Engineer: The target is an outer membrane beta-barrel protein from Helicobacter enhydrae, possibly just one domain: MNFERMFCVFLPICLLANPMIETKIDDNKNKESQFEPAKVTSKYYASMDISLTYSQFFNHLFHMHSFNGLNFNIDTGWVLGESQNVLVGIALGGSVGTGGINGMYGLFPAIKVAGRVLEGRLIPYAKIGAGLEHLPFLFRNKQMNAYGVFVEGGLFVDIAKGYGMSLAHRYLFGRMQGLPLNVHNSSLMLGFSFYDFDLSW

The starting design is an 84-residue minibinder: SDEEVEEGIEEFEELLEELKEKGVDVDDIENVEEQIAKNVPEYTPEMVTMLKNMLVLYSSGDPANYEVIAFGIDLFKEKLMALQ

Modelled complex:
């Protein structure tokens, strides 16, 4: 994928759109299309996600399977700092997917660190954790499992009051159970997310 | 199990014989990918690379590689079925 081509197309469109949007907003100062950030009223946060996933399984010997599926995630933790812009939490992700006749399932417990940027409009985050996967292929009528360490990086874009969209990439450095093989899982996730900063414990 | 690994190796060896019948010199590891791609054009490049990798493991003679080859042939058969 050529990133320069993507940016070249994106930049002209953004430049053409910005003056018209700003002009309309200025003309309608009381007309509301402005972003309303989620107010942070608690020292705790929770978030939930549902995402479409595209996953590839591979190692140095084989390109195994590509899957389409769903990822679910829930995380909770603390809102830190005087500016209330640092999130540290624990997360549990779950995935299901299909690639032809095979199914896959995964669990992804993790630690999450995130930052609120632009008054909460953007929330970049990172996770590190363990992955447990029920693999999408059979070995002589036996389903296979894998386990390992994963990292994940993502970005949440708040559309309204903590509801928005997220884009993320997860990479599992895994090992097949019962075989002397590594199995890596690269997953791209695009979905809807909700962050709740008004938790009454 | 040892029986499942033996079955996988037998299936791989049968595939090697089919490749030989199609004109592939399976002992020429350095050029085997090109030969498979030429003589069995219906295989995808991923499938050709899988076969070459299994051949390298098989030529080592190390019994520890047999489980990996047996896994590889099962995966190969799944990819072959997906072409239909």
């Amino acid at each position: 994928m050529n990133f320069e081509r993507m940016f070249c197309v994106f930049l002209p469109i953004c430049l053409l759109a910005n003056p018209m949007i700003e002009t309309k907003i200025d003309d309608n100062k009381n007309k509301e299309s402005q972003f309303e950030p989620a107010k942070v009223t608690s020292k705790y946060y929770a978030s939930m996600d549902i995402s479409l996933t595209y996953s590839q399984f591979f190692n140095h010997l084989f390109h195994m399977h590509s899957f389409n599926g769903l990822n679910f995630n829930i995380d909770t933790g603390w809102v830190l700092g005087e500016s209330q812009n640092v999130l540290v939490g624990i997360a549990l992700g779950g995935s299901v997917g299909t690639g032809g006749i095979n199914g896959m399932y995964g669990l992804f417990p993790a630690i999450k660190v995130a930052g609120r940027v632009l008054e909460g409009r953007l929330i970049p985050y990172a996770k590190i954790g363990a992955g447990l996967e029920h693999l999408p292929f059979l070995f002589r009528n036996k389903q296979m499992n894998a386990y390992g360490v994963f990292v994940e990086g993502g970005l949440f874009v708040d559309i309204a009051k903590g509801y928005g969209m997220s884009l993320a990439h997860r990479y599992l450095f895994g090992r097949m159970q019962g075989l002397p093989l590594n199995v890596h899982n690269s997953s791209l996730m695009l979905g809807f997310s909700f962050y709740d900063f008004d938790l009454s414990w | 199990s040892d029986e499942e690994v033996e079955e996988g190796i037998e299936e791989f060896e049968e595939l090697l014989e089919e490749l030989k019948e199609k004109g592939v010199d399976v002992d020429d590891i350095e050029n085997v990918e090109e030969q498979i791609a030429k003589n069995v054009p219906e295989y995808t490049p991923e499938m050709v690379t899988m076969l070459k990798n299994m051949l390298v493991l098989y030529s080592s003679g190390d019994p520890a590689n047999y489980e990996v080859i047996a896994f590889g042939i099962d995966l190969f058969k799944e990819k072959l079925m997906a072409l239909q």

How does it sit?

Analyst: Every structure and outcome here is computed, a prediction rather than a measurement. Binder helix 4 lies across the target's loops and adjoining strands, with F71 among target F62, M64, F139, M176, L179 and L181. Helix 3 meets target L61, F62 and H63. Binder E11 and D74 form salt bridges with target R140.

Engineer: Does a candidate with F71→Y and G72→D weaken binding?

Analyst: Yes, it is predicted to weaken it greatly, leaving no reliable pose. Binder F71 sits in a hydrophobic patch and G72 grazes target F62. Burying a hydroxyl or a charge there could be costly, but neither edit is isolated.

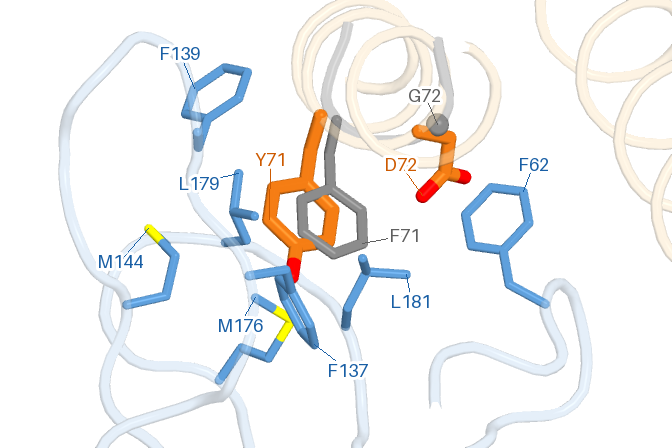
F71→Y and G72→D laid onto the earlier pose near target F62, F139 and L181, with old side chains gray, new ones orange and target residues blue. In every panel, a dashed line is a polar contact in that particular model; only those that persist from model to model count as bonds in the text.

Engineer: What happens to binding with E67→F and L75→I, both on helix 4?

Analyst: It probably deteriorates. Binder E67 skims target G178, L179 and P180, while L75 rests against target F62 and M64. The candidate has no dependable placement, so contacts cannot explain the loss.

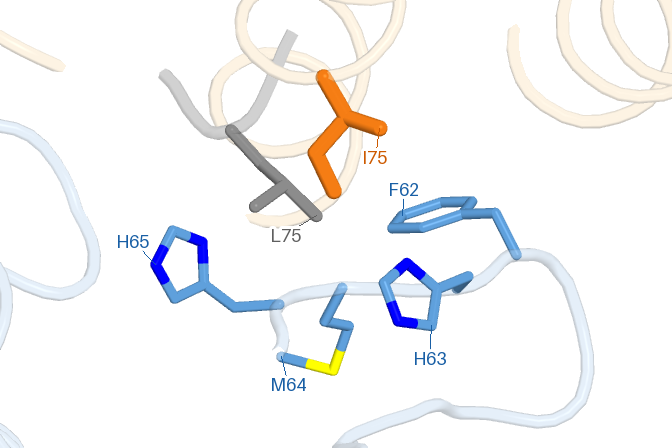
L75→I beside target F62, M64 and H65.

Engineer: Would L75→I alone make the binder worse or better?

Analyst: Neither, by prediction. The branched isoleucine keeps target F62 and M64 and adds H65, but binder M54 and V68 lose F62. Gains and losses may cancel. The starting design remains the best design so far.

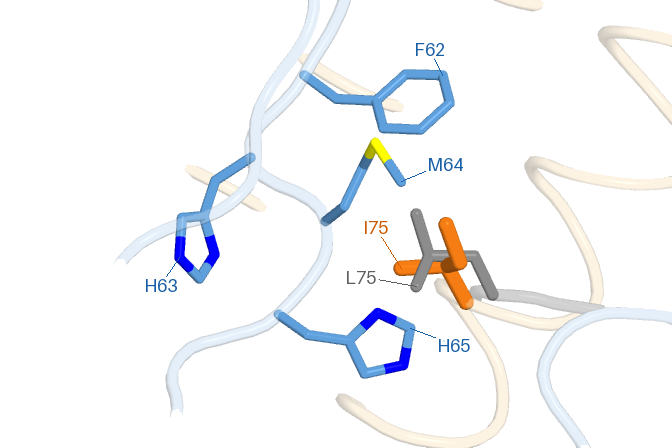
L75→I with target F62, H63, M64 and H65.

Engineer: Do M54→I and E67→F weaken or strengthen the grip?

Analyst: The modelled grip is essentially unchanged. Binder I54 meets target F62, as the methionine does. F67 now reaches target F139, L179 and L181, but binder F71 loses L179, so the two rings may compete for space. Neither edit is kept.

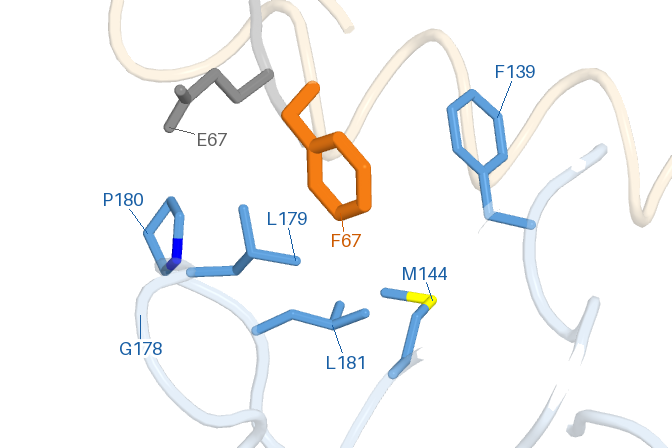
E67→F near target F139, L179 and L181.

Engineer: Is binding gained or reduced with A70→Y, F71→Q and D74→Y?

Analyst: Sharply reduced in the prediction, with no trustworthy pose. All these helix 4 positions originally touch target F139. The candidate adds bulk at 70, turns a hydrophobic anchor polar and removes D74's salt bridge to target R140. Any of these could hurt.

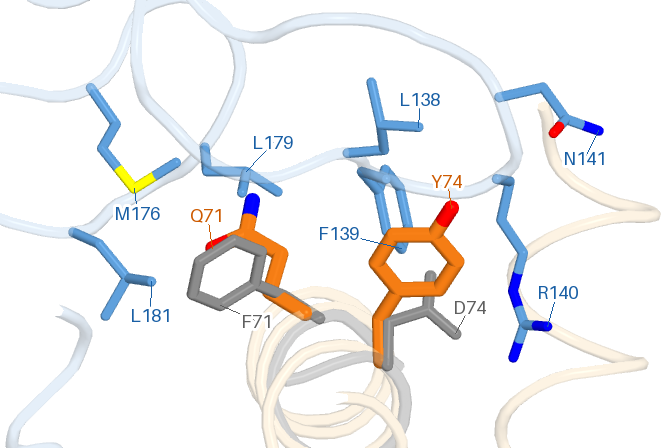
F71→Q and D74→Y laid onto the earlier pose near target F139, R140 and L181.

Engineer: Evaluate M50→T with E78→F: better, worse or equivalent?

Analyst: Equivalent, as computed. The smaller T50 still touches target F62. Binder F78 trades hydrogen bonds to target H65 and N102 for packing against them and F139, while binder A70 loses F139. Both positions seem tolerant, but the starting design stays.

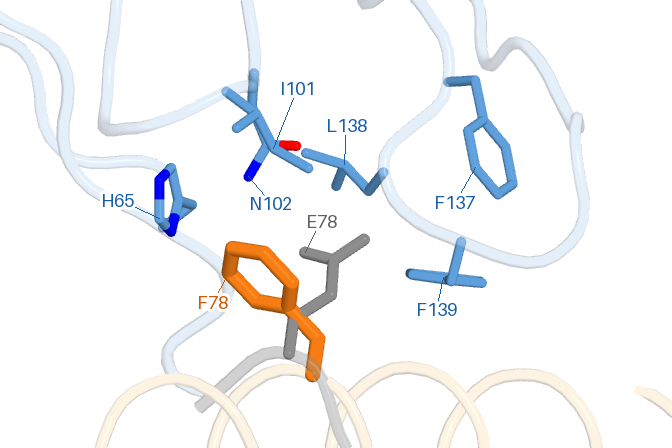
E78→F near target H65, N102 and F139.

Engineer: Do L57→V, E67→F and F71→L together weaken binding?

Analyst: No, they are predicted to strengthen it greatly, and this becomes the best design so far. On helix 3, V57 settles against target L61, which the leucine only brushes. Binder F67 covers target F139, M144, L179 and L181, while L71 keeps M64 and F139. Since F67 brings no gain in the candidates that retain F71, the smaller leucine may make room for it, though V57 could also contribute.

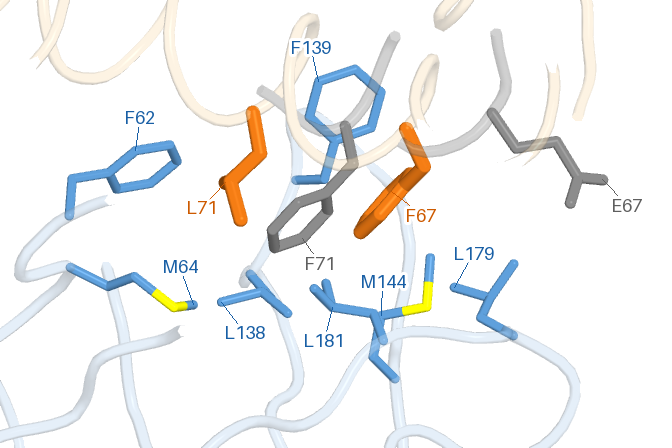
F71→L and E67→F among target M64, F139, M144, L179 and L181.

Engineer: What happens when that design carries N53→E and F67→W?

Analyst: Binding probably deteriorates badly, and the pose becomes uncertain. Binder N53 hydrogen-bonds to the backbone of target L61, and glutamate cannot donate such a bond. Tryptophan may also be too large for F67's site. The effects cannot be separated.

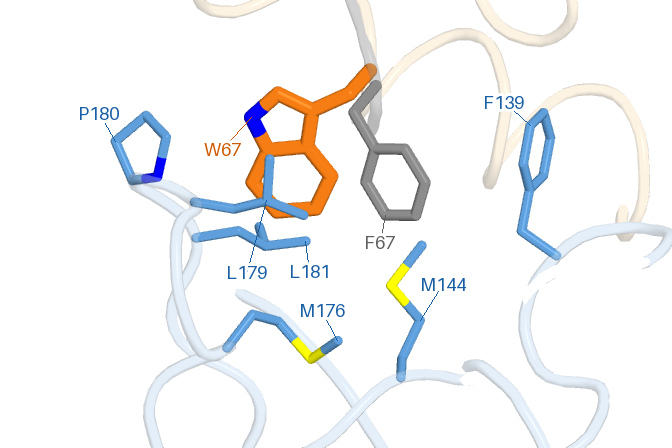
F67→W laid onto the earlier pose near target F139, M144, L179 and L181.

Engineer: Would M50→R with V57→I make it worse or better?

Analyst: Much worse, the prediction says, with no settled pose. These helix 3 residues lie against target F62 and L61 respectively. Threonine is tolerated at 50, so arginine's length or charge may be the trouble, or isoleucine may crowd L61.

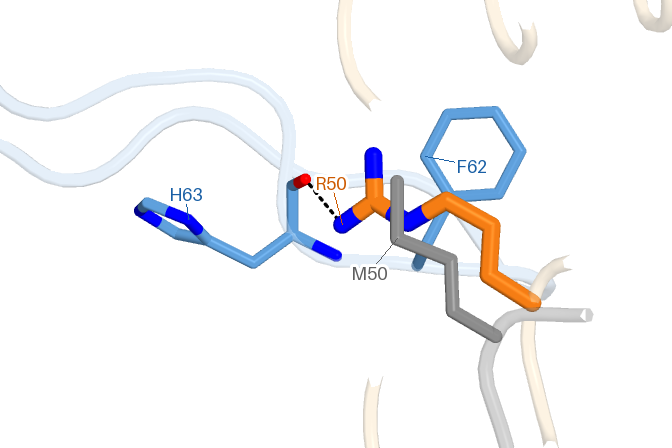
M50→R beside target F62 and H63.

Engineer: Does A70→M weaken or strengthen the grip?

Analyst: It weakens the predicted grip severely, and no convincing pose remains. Binder A70 lies against target F139. This lone edit stays hydrophobic, so the likely problem is too little room for a long side chain.

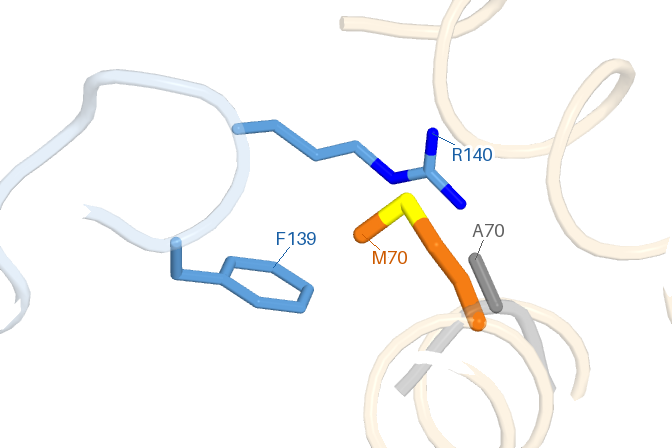
A70→M beside target F139 and R140.

Engineer: Is binding gained or reduced with E7→R and E11→D on helix 1?

Analyst: Reduced, as modelled. In the best design so far, both glutamates form salt bridges with target R140, and neither replacement holds a lasting contact. Arginine presumably repels R140, while aspartate keeps the charge but may fall short.

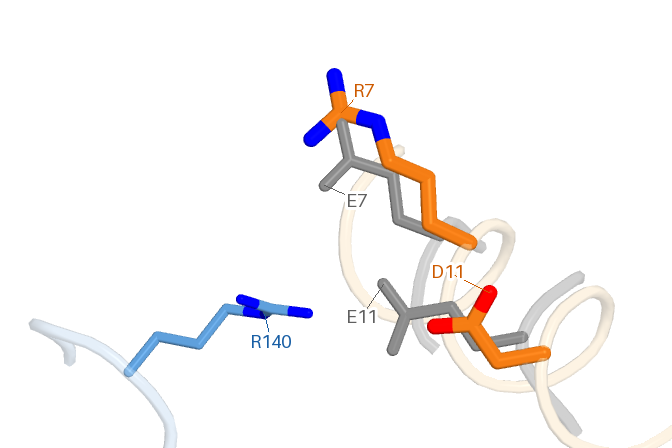
E11→D and E7→R near target R140.

Engineer: Evaluate L71→S, G72→A and L75→M: better, worse or equivalent?

Analyst: A far worse binder is expected, with no reliable placement. Binder L71 and L75 together cover target F62, M64, H65 and F139, and G72 lies close to F62. Serine plausibly leaves a hydrophobic gap, though the other edits may share the blame.

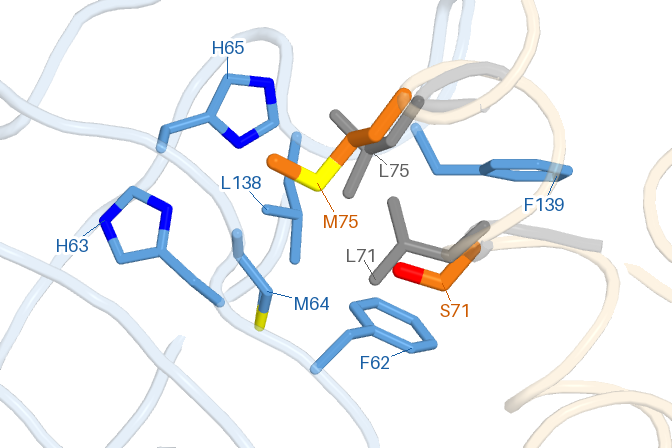
L75→M and L71→S laid onto the earlier pose near target F62, M64, H65 and F139.

Engineer: Do V5→F, E7→Y and G72→Y weaken binding?

Analyst: Yes, heavily in the prediction, and the pose is unresolved. Binder V5 only grazes target F139, and G72 grazes F62, but that need not mean there is room for rings. Tyrosine at 7 also gives up a salt bridge to target R140.

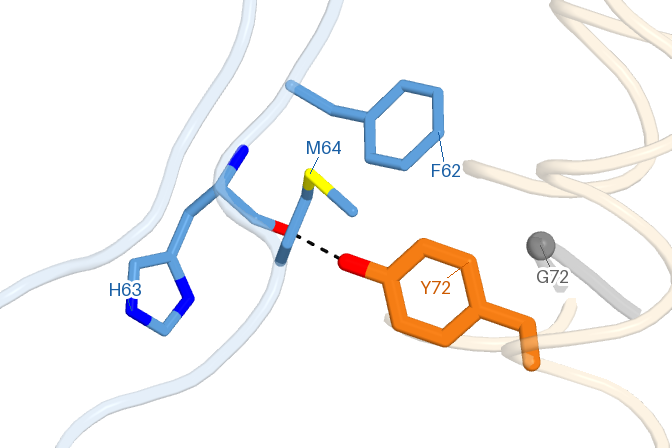
G72→Y near target F62, H63 and M64.

Engineer: What happens to binding with F67→H and A70→K?

Analyst: It probably falls steeply, with no credible pose. Both positions touch target F139. Histidine is more polar than the phenylalanine it replaces, and lysine brings length and charge where methionine already fares poorly. Either might suffice.

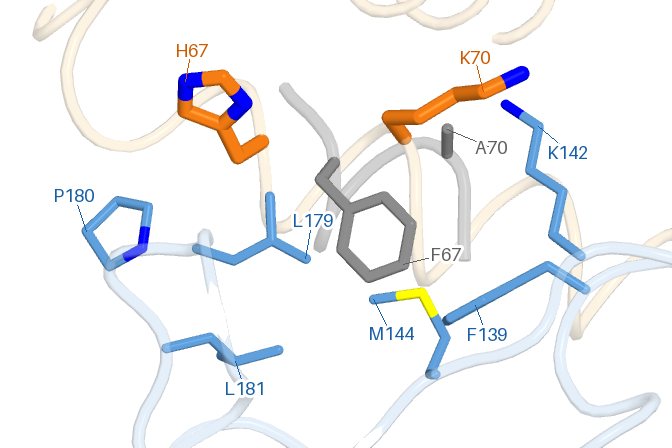
F67→H and A70→K near target F139, K142, M144 and L181.

Engineer: Would L75→I make the best design so far worse or better?

Analyst: Better, by prediction, and it is carried forward. Both residues touch target F62, M64 and H65, so the contacts do not explain the gain. The same edit is neutral in the starting design, which suggests that its value depends on its neighbors.

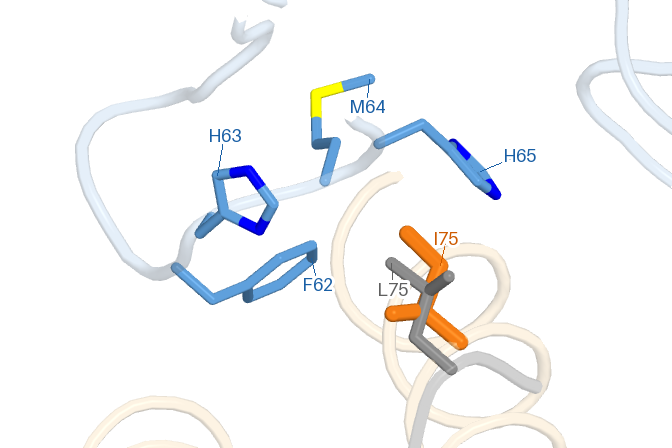
L75→I against target F62, M64 and H65.

Engineer: Do S1→G and I73→A weaken or strengthen the grip?

Analyst: They strengthen the computed grip, and both are kept. Binder S1, at the chain's tip, brushes target K142, and I73 on helix 4 brushes target R140. Neither replacement keeps a stable contact, but binder D2 gains a salt bridge with K142. Trimming may let the charges approach, though neither edit can be credited alone.

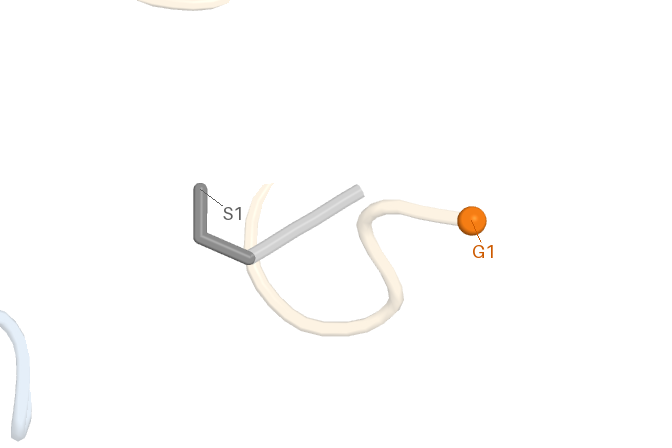
S1→G, with the old binder laid onto the new pose and no target residue near enough to draw.

Engineer: Which design is best overall?

Analyst: That one, carrying S1→G, L57→V, E67→F, F71→L, I73→A and L75→I. Its predicted binding is far better than the starting design's, and its interface is modelled with confidence: GDEEVEEGIEEFEELLEELKEKGVDVDDIENVEEQIAKNVPEYTPEMVTMLKNMLVVYSSGDPANYFVIALGADIFKEKLMALQ

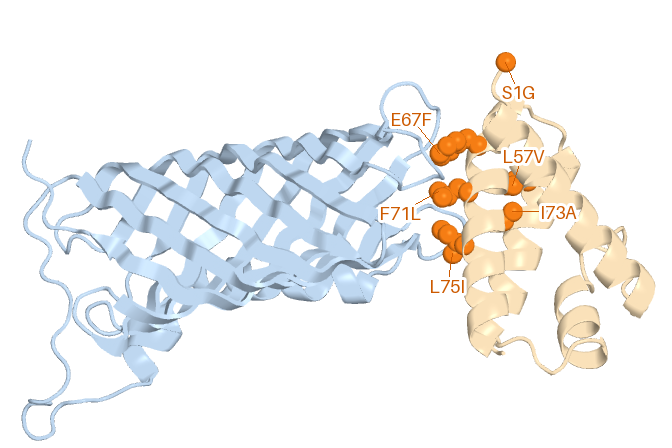
The whole final complex, with the target pale blue, the binder pale orange and side chains that differ from the start as orange spheres.

Engineer: What does this target want from a binder?

Analyst: The predictions favor a closely fitted hydrophobic face on helix 4. Phenylalanine at 67, paired with leucine at 71, covers the patch around target F139 and L181. V68 meets target L61 and F62, I75 meets F62, M64 and H65, and a small alanine at 70 sits against F139. On helix 3, M50, M54 and V57 cover target F62 and L61, while N53 bonds to the L61 backbone.

At the rim, they favor acidic residues: binder E7, E11 and D74 for target R140, and D2 and E4 for K142.

They disfavor a long side chain at 70 most directly. Combined edits also caution against polar replacements for F67 or L71, replacing G72, and reversing or shortening the glutamates that reach R140.